Fitting a helical minibinder to the ribonuclease VapC

A protein surface that mixes nonpolar side chains with carboxylates poses two problems at once. A binder must shield the nonpolar groups from water, yet any charged or polar group that it buries along the way needs a new partner. The site considered here, on the ribonuclease VapC from Gammaproteobacteria, was of this kind. All structures and effects on binding described below came from computational prediction, with nothing measured in the laboratory.

The target sequence was: MILLDTHAWVRWLHPEISGKLPERLRSWLEAVDEPLAVSVISALEVAQLVKKGTLTLPLSLPDWFDAALTESAIECLALTPGLLHASTLLPDIHKDPADRIIIATAQARNARLVTVDETIQTYPDLRTVWSL

The starting binder, 93 residues long, was: SREAKMQNKLIRELFQLFNIARRIGADPGGPQAPADKAKMLAVYREYSELRKKFKSLGLSPAFLEKLDYFTDRFLKANPSLRKLFEDSDRIVN

The two are predicted to dock like this:
Amino acid sequence: MILLDTHAWVRWLHPEISGKLPERLRSWLEAVDEPLAVSVISALEVAQLVKKGTLTLPLSLPDWFDAALTESAIECLALTPGLLHASTLLPDIHKDPADRIIIATAQARNARLVTVDETIQTYPDLRTVWSL
Amino acid sequence: SREAKMQNKLIRELFQLFNIARRIGADPGGPQAPADKAKMLAVYREYSELRKKFKSLGLSPAFLEKLDYFTDRFLKANPSLRKLFEDSDRIVN
Repeated sequence: MILLDTHAWVRWLHPEISGKLPERLRSWLEAVDEPLAVSVISALEVAQLVKKGTLTLPLSLPDWFDAALTESAIECLALTPGLLHASTLLPDIHKDPADRIIIATAQARNARLVTVDETIQTYPDLRTVWSL
Repeated sequence: SREAKMQNKLIRELFQLFNIARRIGADPGGPQAPADKAKMLAVYREYSELRKKFKSLGLSPAFLEKLDYFTDRFLKANPSLRKLFEDSDRIVN
């Protein structure tokens, strides 16, 4: 399973809005024979960016979620109390609750996390992908 | 799966066309300027080819209906572009 962080998900779908992913990473995502997924917490982060006006999308947010998840064949991973508890137990390397939830999700699912964040890349028991 | 990869690629291509079209509506002089009509026709020709890809791939009959649905939702969110889109459709079809 390949888990996209919020930033990688938006750049994967909207390179003209948020900038392209690096060419080798984009080619790898096109070729990888594994499911793509995001955490539902990334949907919250997108909603917050749209509300702030820092992200403008070509569809209303409900219609965008339909296109960007189900119709894009990207799994939306639900939260559980156990997963949220696990996120609080992570080393205090990264402080953002949403990013900690994404990290814990990747660990629990044995997923490779696509992230540019060098701080997240330092977590133990986490496989990350960015520099190919 | 190959089907999942193709669905993802088609949606990314559709989003790219929507983002290009949305910038046309932001041009000075409004979306009815002759240059905007030419730009929208170019985008519509790419959209028409994308629609043929959706149809030809046999992934799901419902997936072509989803393209038409998202296109209508895009034009509802960007009502100033609807006339340009419909005019381009009449030219191509």

In the starting model, the binder's first helix ran across the site from target Val32 to target Thr56, while its third helix lay against the stretch from target Pro58 to Glu71. In each round, a script made one or more changes to the best design so far, called the parent.

When Ala4Ser was introduced in round 1, predicted binding held steady. Binder Ala4, near the start of the first helix, had only grazed target Ser72 and Ala73, and serine still brushed Ala73. The added hydroxyl found no hydrogen-bond partner on the target and added little bulk. The parent was retained.

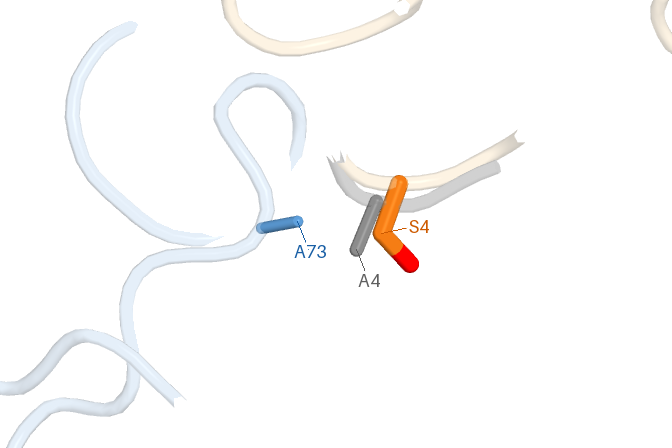
Ala4Ser beside target Ala73, with the old side chain in gray, the new one in orange and the target in blue. Here and below, any dashes link polar atoms that lie close in one sampled model; the description keeps to bonds found in a majority of the models.

With Phe63Ser in place in round 2, computed binding stayed level. The phenylalanine, on the binder's third helix, had rested against target Glu71, whereas serine made no lasting contact. Since a whole aromatic ring could be removed at no evident cost, this contact probably contributed little. The change was not kept.

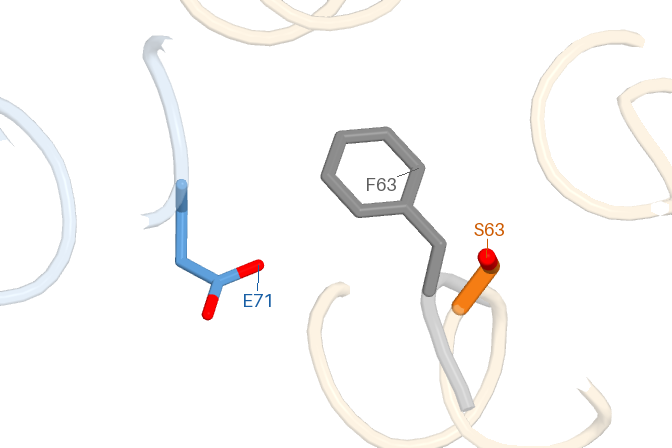
Phe63Ser and target Glu71.

Round 3 combined Gln7Tyr + Arg12Glu + Phe15His, which greatly weakened predicted affinity. In the parent's first helix, Gln7 had skimmed target Thr70 and Glu71, Arg12 had formed a salt bridge with target Glu30 while lying against Trp12 and Leu13, and Phe15 had nestled among target Leu13, His14, Trp64 and Ala67. The variant could not be placed on the target with confidence, so its contacts were unknown. Charge reversal near Glu30 and a more polar ring in a largely nonpolar pocket were both plausible causes, but they could not be separated. The set was discarded.

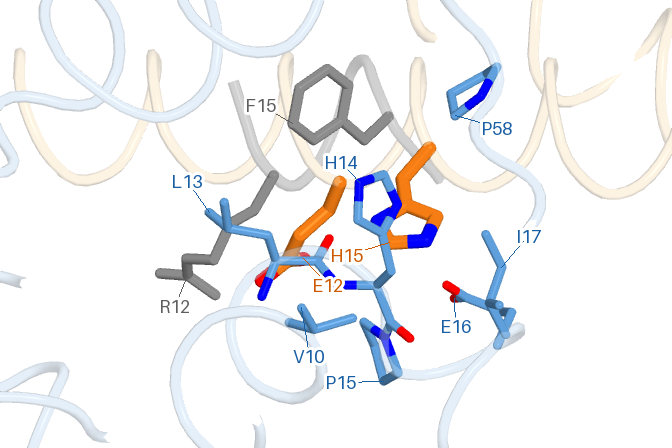
Phe15His and Arg12Glu, laid onto the parent's pose, with target residues including Leu13, His14, Ile17 and Pro58.

Swapping in Arg22Phe in round 4 gave a weaker binder in the model. Binder Arg22, toward the far end of the first helix, had both leaned on target Thr56 and hydrogen-bonded to its backbone. Phenylalanine preserved the packing but could not form the bond. Either that loss or the fit of a rigid ring against the loop might have been responsible, and the parent stood.

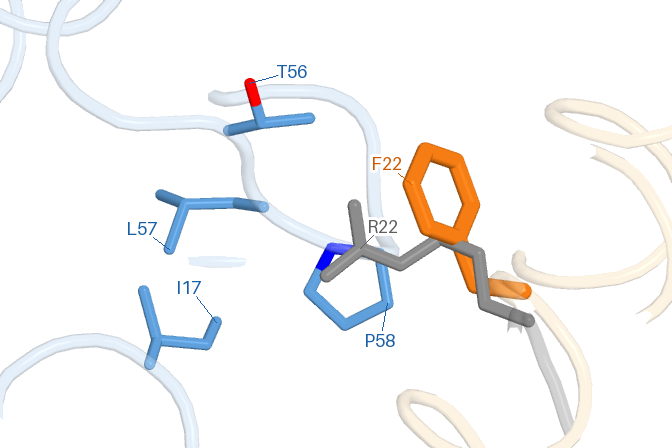
Arg22Phe with target Ile17, Thr56, Leu57 and Pro58.

When Asn19Asp + Phe70Tyr + Arg73Gln entered the parent in round 5, predicted binding improved. On the first helix, Asp19 kept the asparagine's hydrogen bond to target His14 and its contact with Ile17, and now lay against target Glu16 instead of Pro58. On the third helix, Tyr70 still packed on target Ala67 and Glu71, reached Leu59, and formed hydrogen bonds to target Asp66 and the backbone of Ala67. Gln73 gave up the arginine's salt bridge to target Asp63 and scarcely met the surface.

Tyrosine offered an attractive explanation, because it supplies a polar group while preserving an aromatic face. None of the three changes was tested alone, however, so the gain belonged to the set. All three were carried into the new parent.

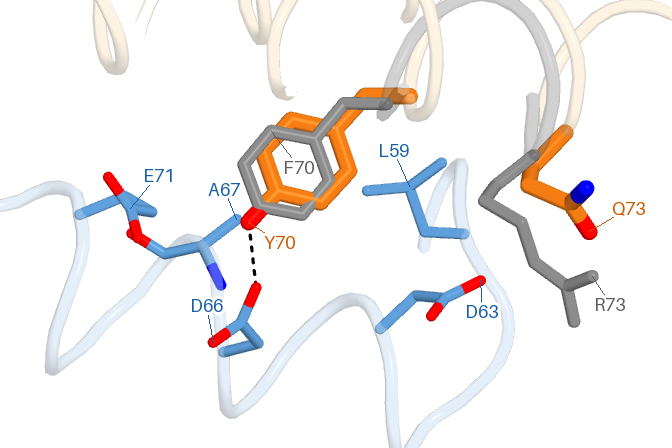
Phe70Tyr and Arg73Gln with target Leu59, Asp63, Asp66, Ala67 and Glu71.

With Ala4Pro + Asn8Arg + Phe15Lys in round 6, predicted binding fell sharply, and no reliable bound arrangement emerged. Binder Asn8 had packed against target Trp12 and hydrogen-bonded both to it and to the backbone of Ser72, a geometry that the much longer arginine would be unlikely to reproduce. Lysine put a charge where the Phe15 ring had been, and proline, which lacks a backbone NH, could have disturbed the start of the helix. Any of these might have contributed, and none was kept.

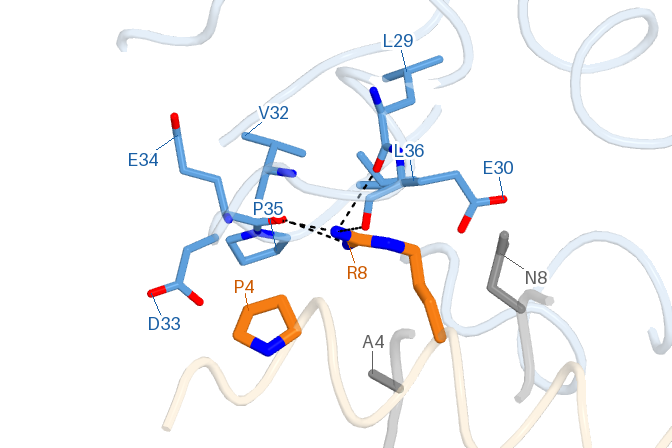
Asn8Arg and Ala4Pro with target residues including Leu29, Glu30, Val32 and Asp33.

In round 7, Arg22Trp lowered predicted affinity. In this parent, the arginine hydrogen-bonded to the backbone of target Thr56 and Leu57. Tryptophan lost those bonds and settled against target Pro58 instead, while the contact between binder Ile11 and target Ala67 also disappeared. Like phenylalanine at this position, it was rejected.

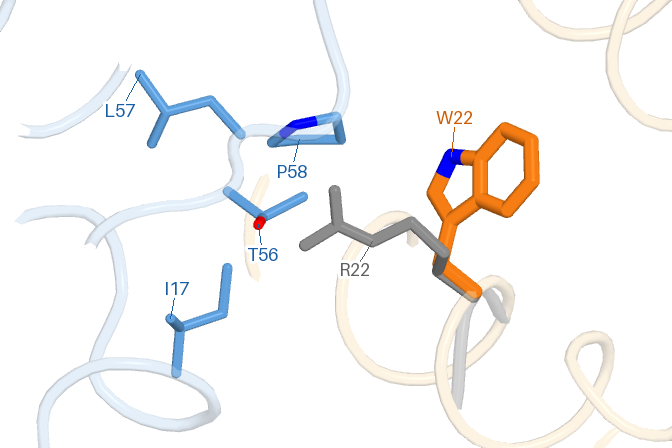
Arg22Trp with target Ile17, Thr56, Leu57 and Pro58.

Substituting Arg22Leu in round 8 left the binder predicted to bind much like the parent. Leucine also gave up the backbone hydrogen bonds and packed on target Pro58. The loss of those bonds was therefore an insufficient explanation for the aromatic variants. More likely, this loop accommodated a flexible or modest side chain better than a large, rigid ring. With no gain from leucine, Arg22 remained.

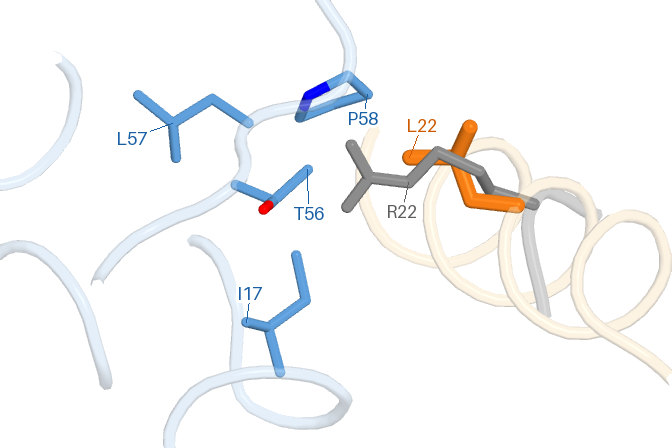
Arg22Leu with target Ile17, Thr56, Leu57 and Pro58.

When Ala33Val was made in round 9, computed binding was essentially unchanged. This position, assigned to the binder's second helix, had no persistent contact with the target as either alanine or valine. The extra methyl groups were apparently tolerated but had nothing on the target to cover, and the parent was retained.

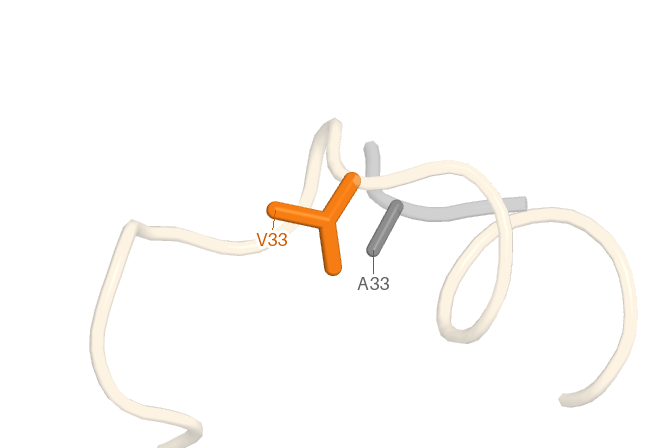
Ala33Val, with no target residue near enough to be drawn.

With Phe18Met in round 10, predicted binding rose. The phenylalanine, on the first helix, had packed on target Pro58, and methionine reached both Pro58 and Leu59. Binder Phe15 also gained contact with target Leu59, and binder Lys39 formed a salt bridge with target Glu16. Methionine is nonpolar but unbranched and flexible, which may have let it follow the contour of the loop more closely than a flat ring. This variant became the parent.

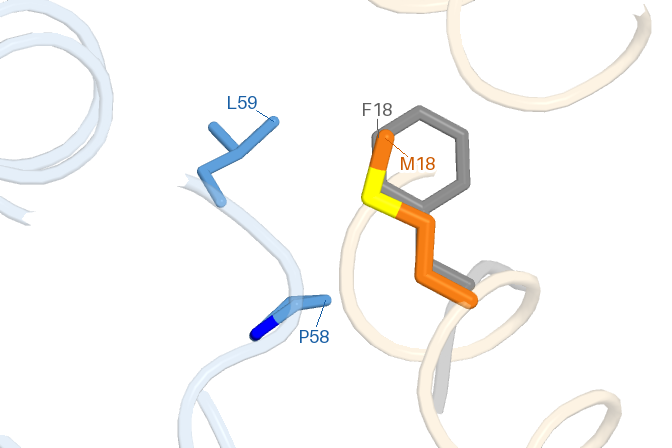
Phe18Met with target Pro58 and Leu59.

Ser56Ala, in round 11, reduced predicted affinity. Neither side chain at this position in the binder's second helix made steady contact with the target, so direct contacts did not explain the result. Elsewhere, binder Lys39 lost its salt bridge to target Glu16, and binder Gln7 lost a hydrogen bond to the backbone of target Glu71. An indirect effect through the binder's fold was possible. Serine was kept.

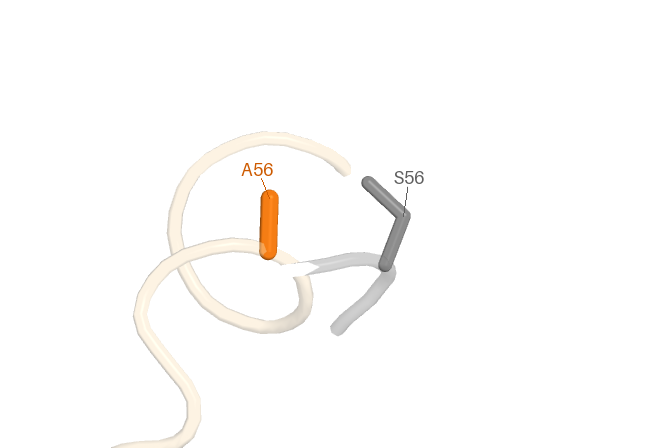
Ser56Ala, with the parent laid onto the new pose and no target residue near enough to be drawn.

Exchanging three first-helix residues in round 12, Ile11His + Arg12Phe + Gln16Lys, produced a binder predicted to be weaker. Ile11 had packed on target Ala67 and Glu71, whereas histidine engaged only Ala67, adding a hydrogen bond to its backbone. Phe12 covered target Trp12, Leu13 and Pro15 but could not replace the salt bridge to Glu30. Lys16 hardly reached target Glu16, to which glutamine had hydrogen-bonded, a reminder that opposite charges do not guarantee a salt bridge. Binder Asn8 also lost its hold on target Trp12. The cost could not be assigned to one change, and the parent stood.

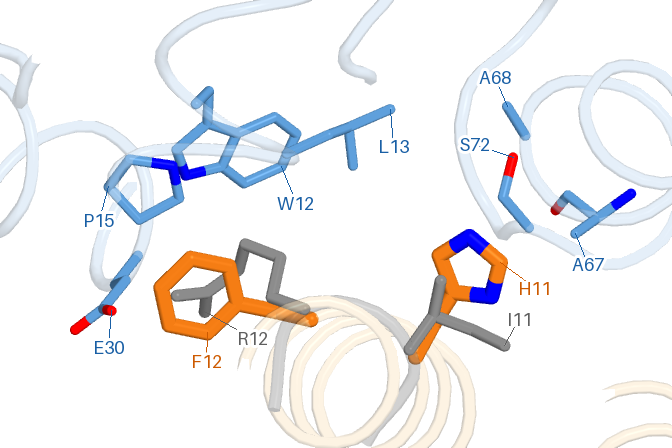
Arg12Phe and Ile11His with target residues including Trp12, Leu13, Glu30, Ala67 and Ser72.

When Lys5Leu + Met18Leu + Asp19Phe was introduced in round 13, predicted binding declined steeply. Binder Lys5 had hydrogen-bonded to the backbone of target Ala31 and Val32, and leucine merely skirted that stretch. Leu18 touched the same target residues as methionine. Phe19 lay against target Glu16 and Ile17 but lost the hydrogen bond to His14, and binder Gln16 came away from target Glu16. Replacing polar partners with hydrocarbon probably accounted for some of the decline, although no single change was isolated. The set was dropped.

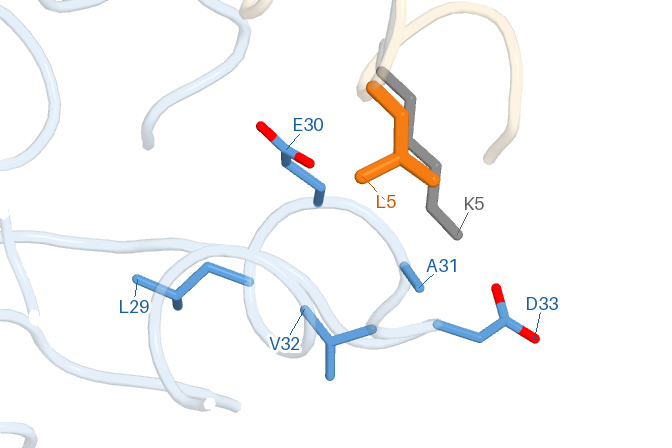
Lys5Leu with target Leu29, Glu30, Ala31, Val32 and Asp33.

With Ala4Leu + Arg12Glu + Arg22Phe in round 14, computed binding fell far below that of the parent. Binder Arg12 had paired with target Glu30 despite the nearby positive charge of target Arg26. Glutamate reversed the arrangement, pairing with Arg26 while sitting close to Glu30, and it no longer packed on target Trp12 and Leu13. The long aliphatic stem of arginine may thus have mattered as well as its charge. Leu4 pressed on target Ala73, and Phe22, already unfavorable alone in round 4, rested on target Thr56. Any of the three could have contributed, and the parent was retained.

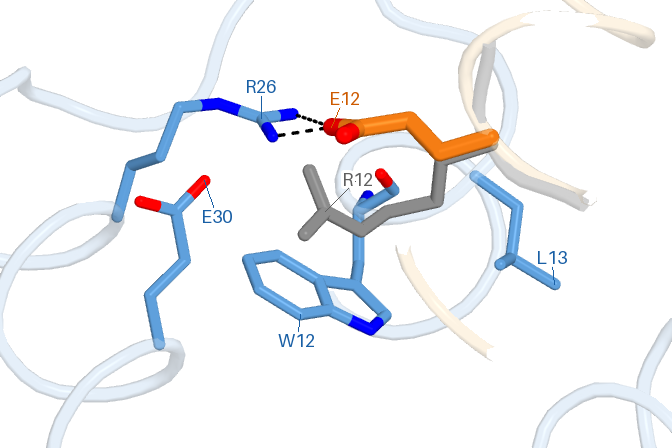
Arg12Glu with target Trp12, Leu13, Arg26 and Glu30.

Phe15Asp, in round 15, severely weakened predicted affinity. The binder's phenylalanine had contacted target Leu13, His14, Leu59, Trp64 and Ala67. Aspartate touched only His14 and Ile17, and binder Asn8 lost its hydrogen bonds to target Trp12 and Ser72. A short, charged side chain could not fill this pocket and would be costly to strip of water. This single change showed the importance of the position, in keeping with the combinations that had placed histidine or lysine there. Phe15 stayed.

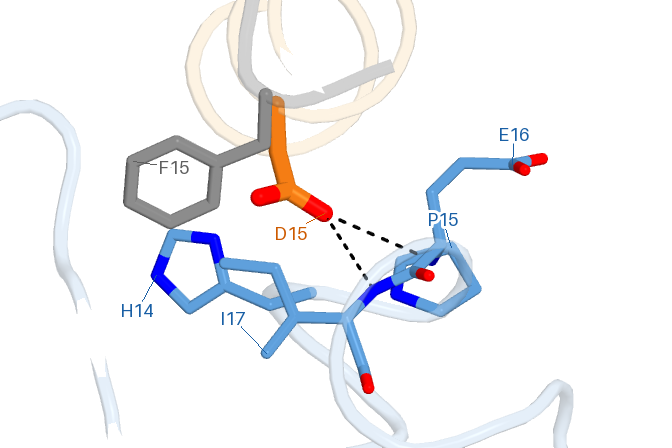
Phe15Asp, with the parent laid onto the new pose, beside target His14, Pro15, Glu16 and Ile17.

Putting in Ala4Ile in round 16 gave a much weaker binder in the model. Isoleucine packed on target Ala73, which alanine had only grazed, but binder Ile11, Lys39 and Lys66 lost contacts with target Ala67, Glu16 and Glu71, respectively. The branched side chain may have acted as a wedge that shifted the binder. That reading fitted the tolerance of serine, and also the poor showing of the combinations containing leucine or proline. Alanine was retained.

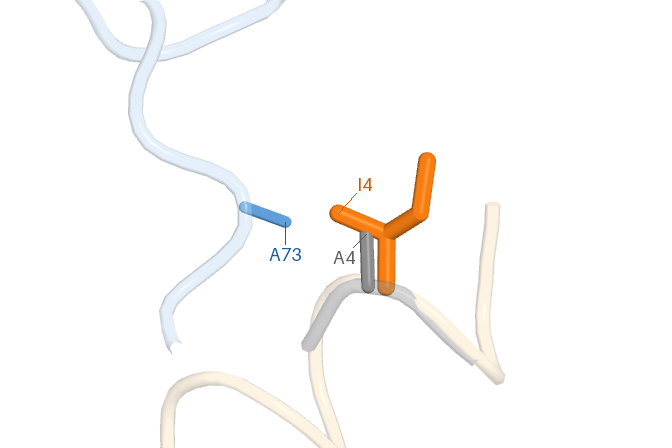
Ala4Ile and target Ala73.

When Leu75Phe was introduced in round 17, predicted binding improved. Neither residue at this position in the binder's third helix made steady contact with the target. Binder Ile11 gained contact with target Ser72 and binder Phe15 lost contact with target Leu59, an exchange that did not clearly explain the gain. The larger ring may have altered packing within the binder. The change was kept.

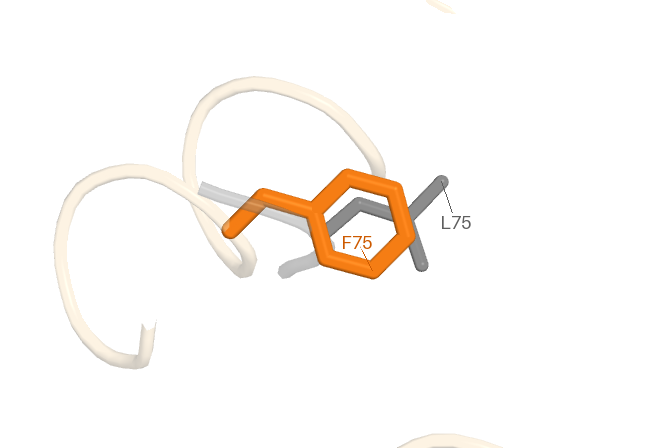
Leu75Phe, with the parent laid onto the new pose and no target residue near enough to be drawn.

The best design overall thus carried Phe18Met + Asn19Asp + Phe70Tyr + Arg73Gln + Leu75Phe. It was predicted to bind far better than the starting design, and its interface was modelled with confidence.

Its sequence was: SREAKMQNKLIRELFQLMDIARRIGADPGGPQAPADKAKMLAVYREYSELRKKFKSLGLSPAFLEKLDYYTDQFFKANPSLRKLFEDSDRIVN

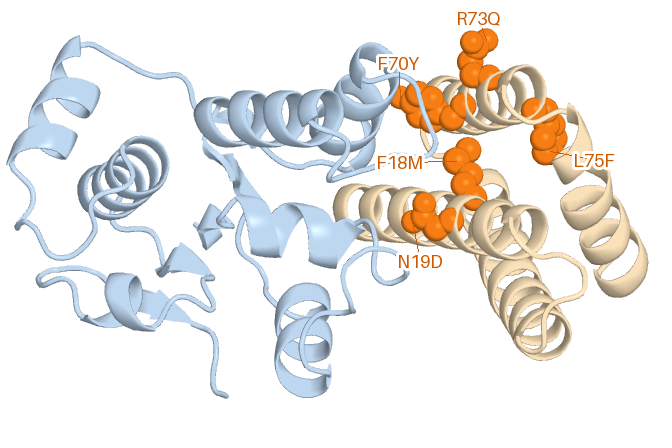
The final complex, with the target in pale blue, the binder in pale orange and the side chains that differ from the start as orange spheres.

Taken together, the predictions favored a nonpolar center bordered by well-placed polar groups. The clearest requirement was binder Phe15, in the pocket formed by target Leu13, His14, Trp64 and Ala67. Beside it, Ile11 covered target Ala67 and Glu71, and flexible methionine outperformed phenylalanine at binder position 18, against target Pro58 and Leu59. Around this center, the favored design used Lys5 for the target backbone near Val32, Asn8 for target Trp12, Arg12 for target Glu30, Gln16 for target Glu16, Asp19 for target His14 and Tyr70 for target Asp66 and Ala67, although these were only ever changed in combinations.

The predictions also favored a small residue at binder position 4, arginine or leucine at 22, and, away from the interface, serine at 56 and phenylalanine at 75. They argued against charge at position 15, branched bulk at 4, aromatic rings at 22, and the wholesale replacement of polar contacts with nonpolar ones.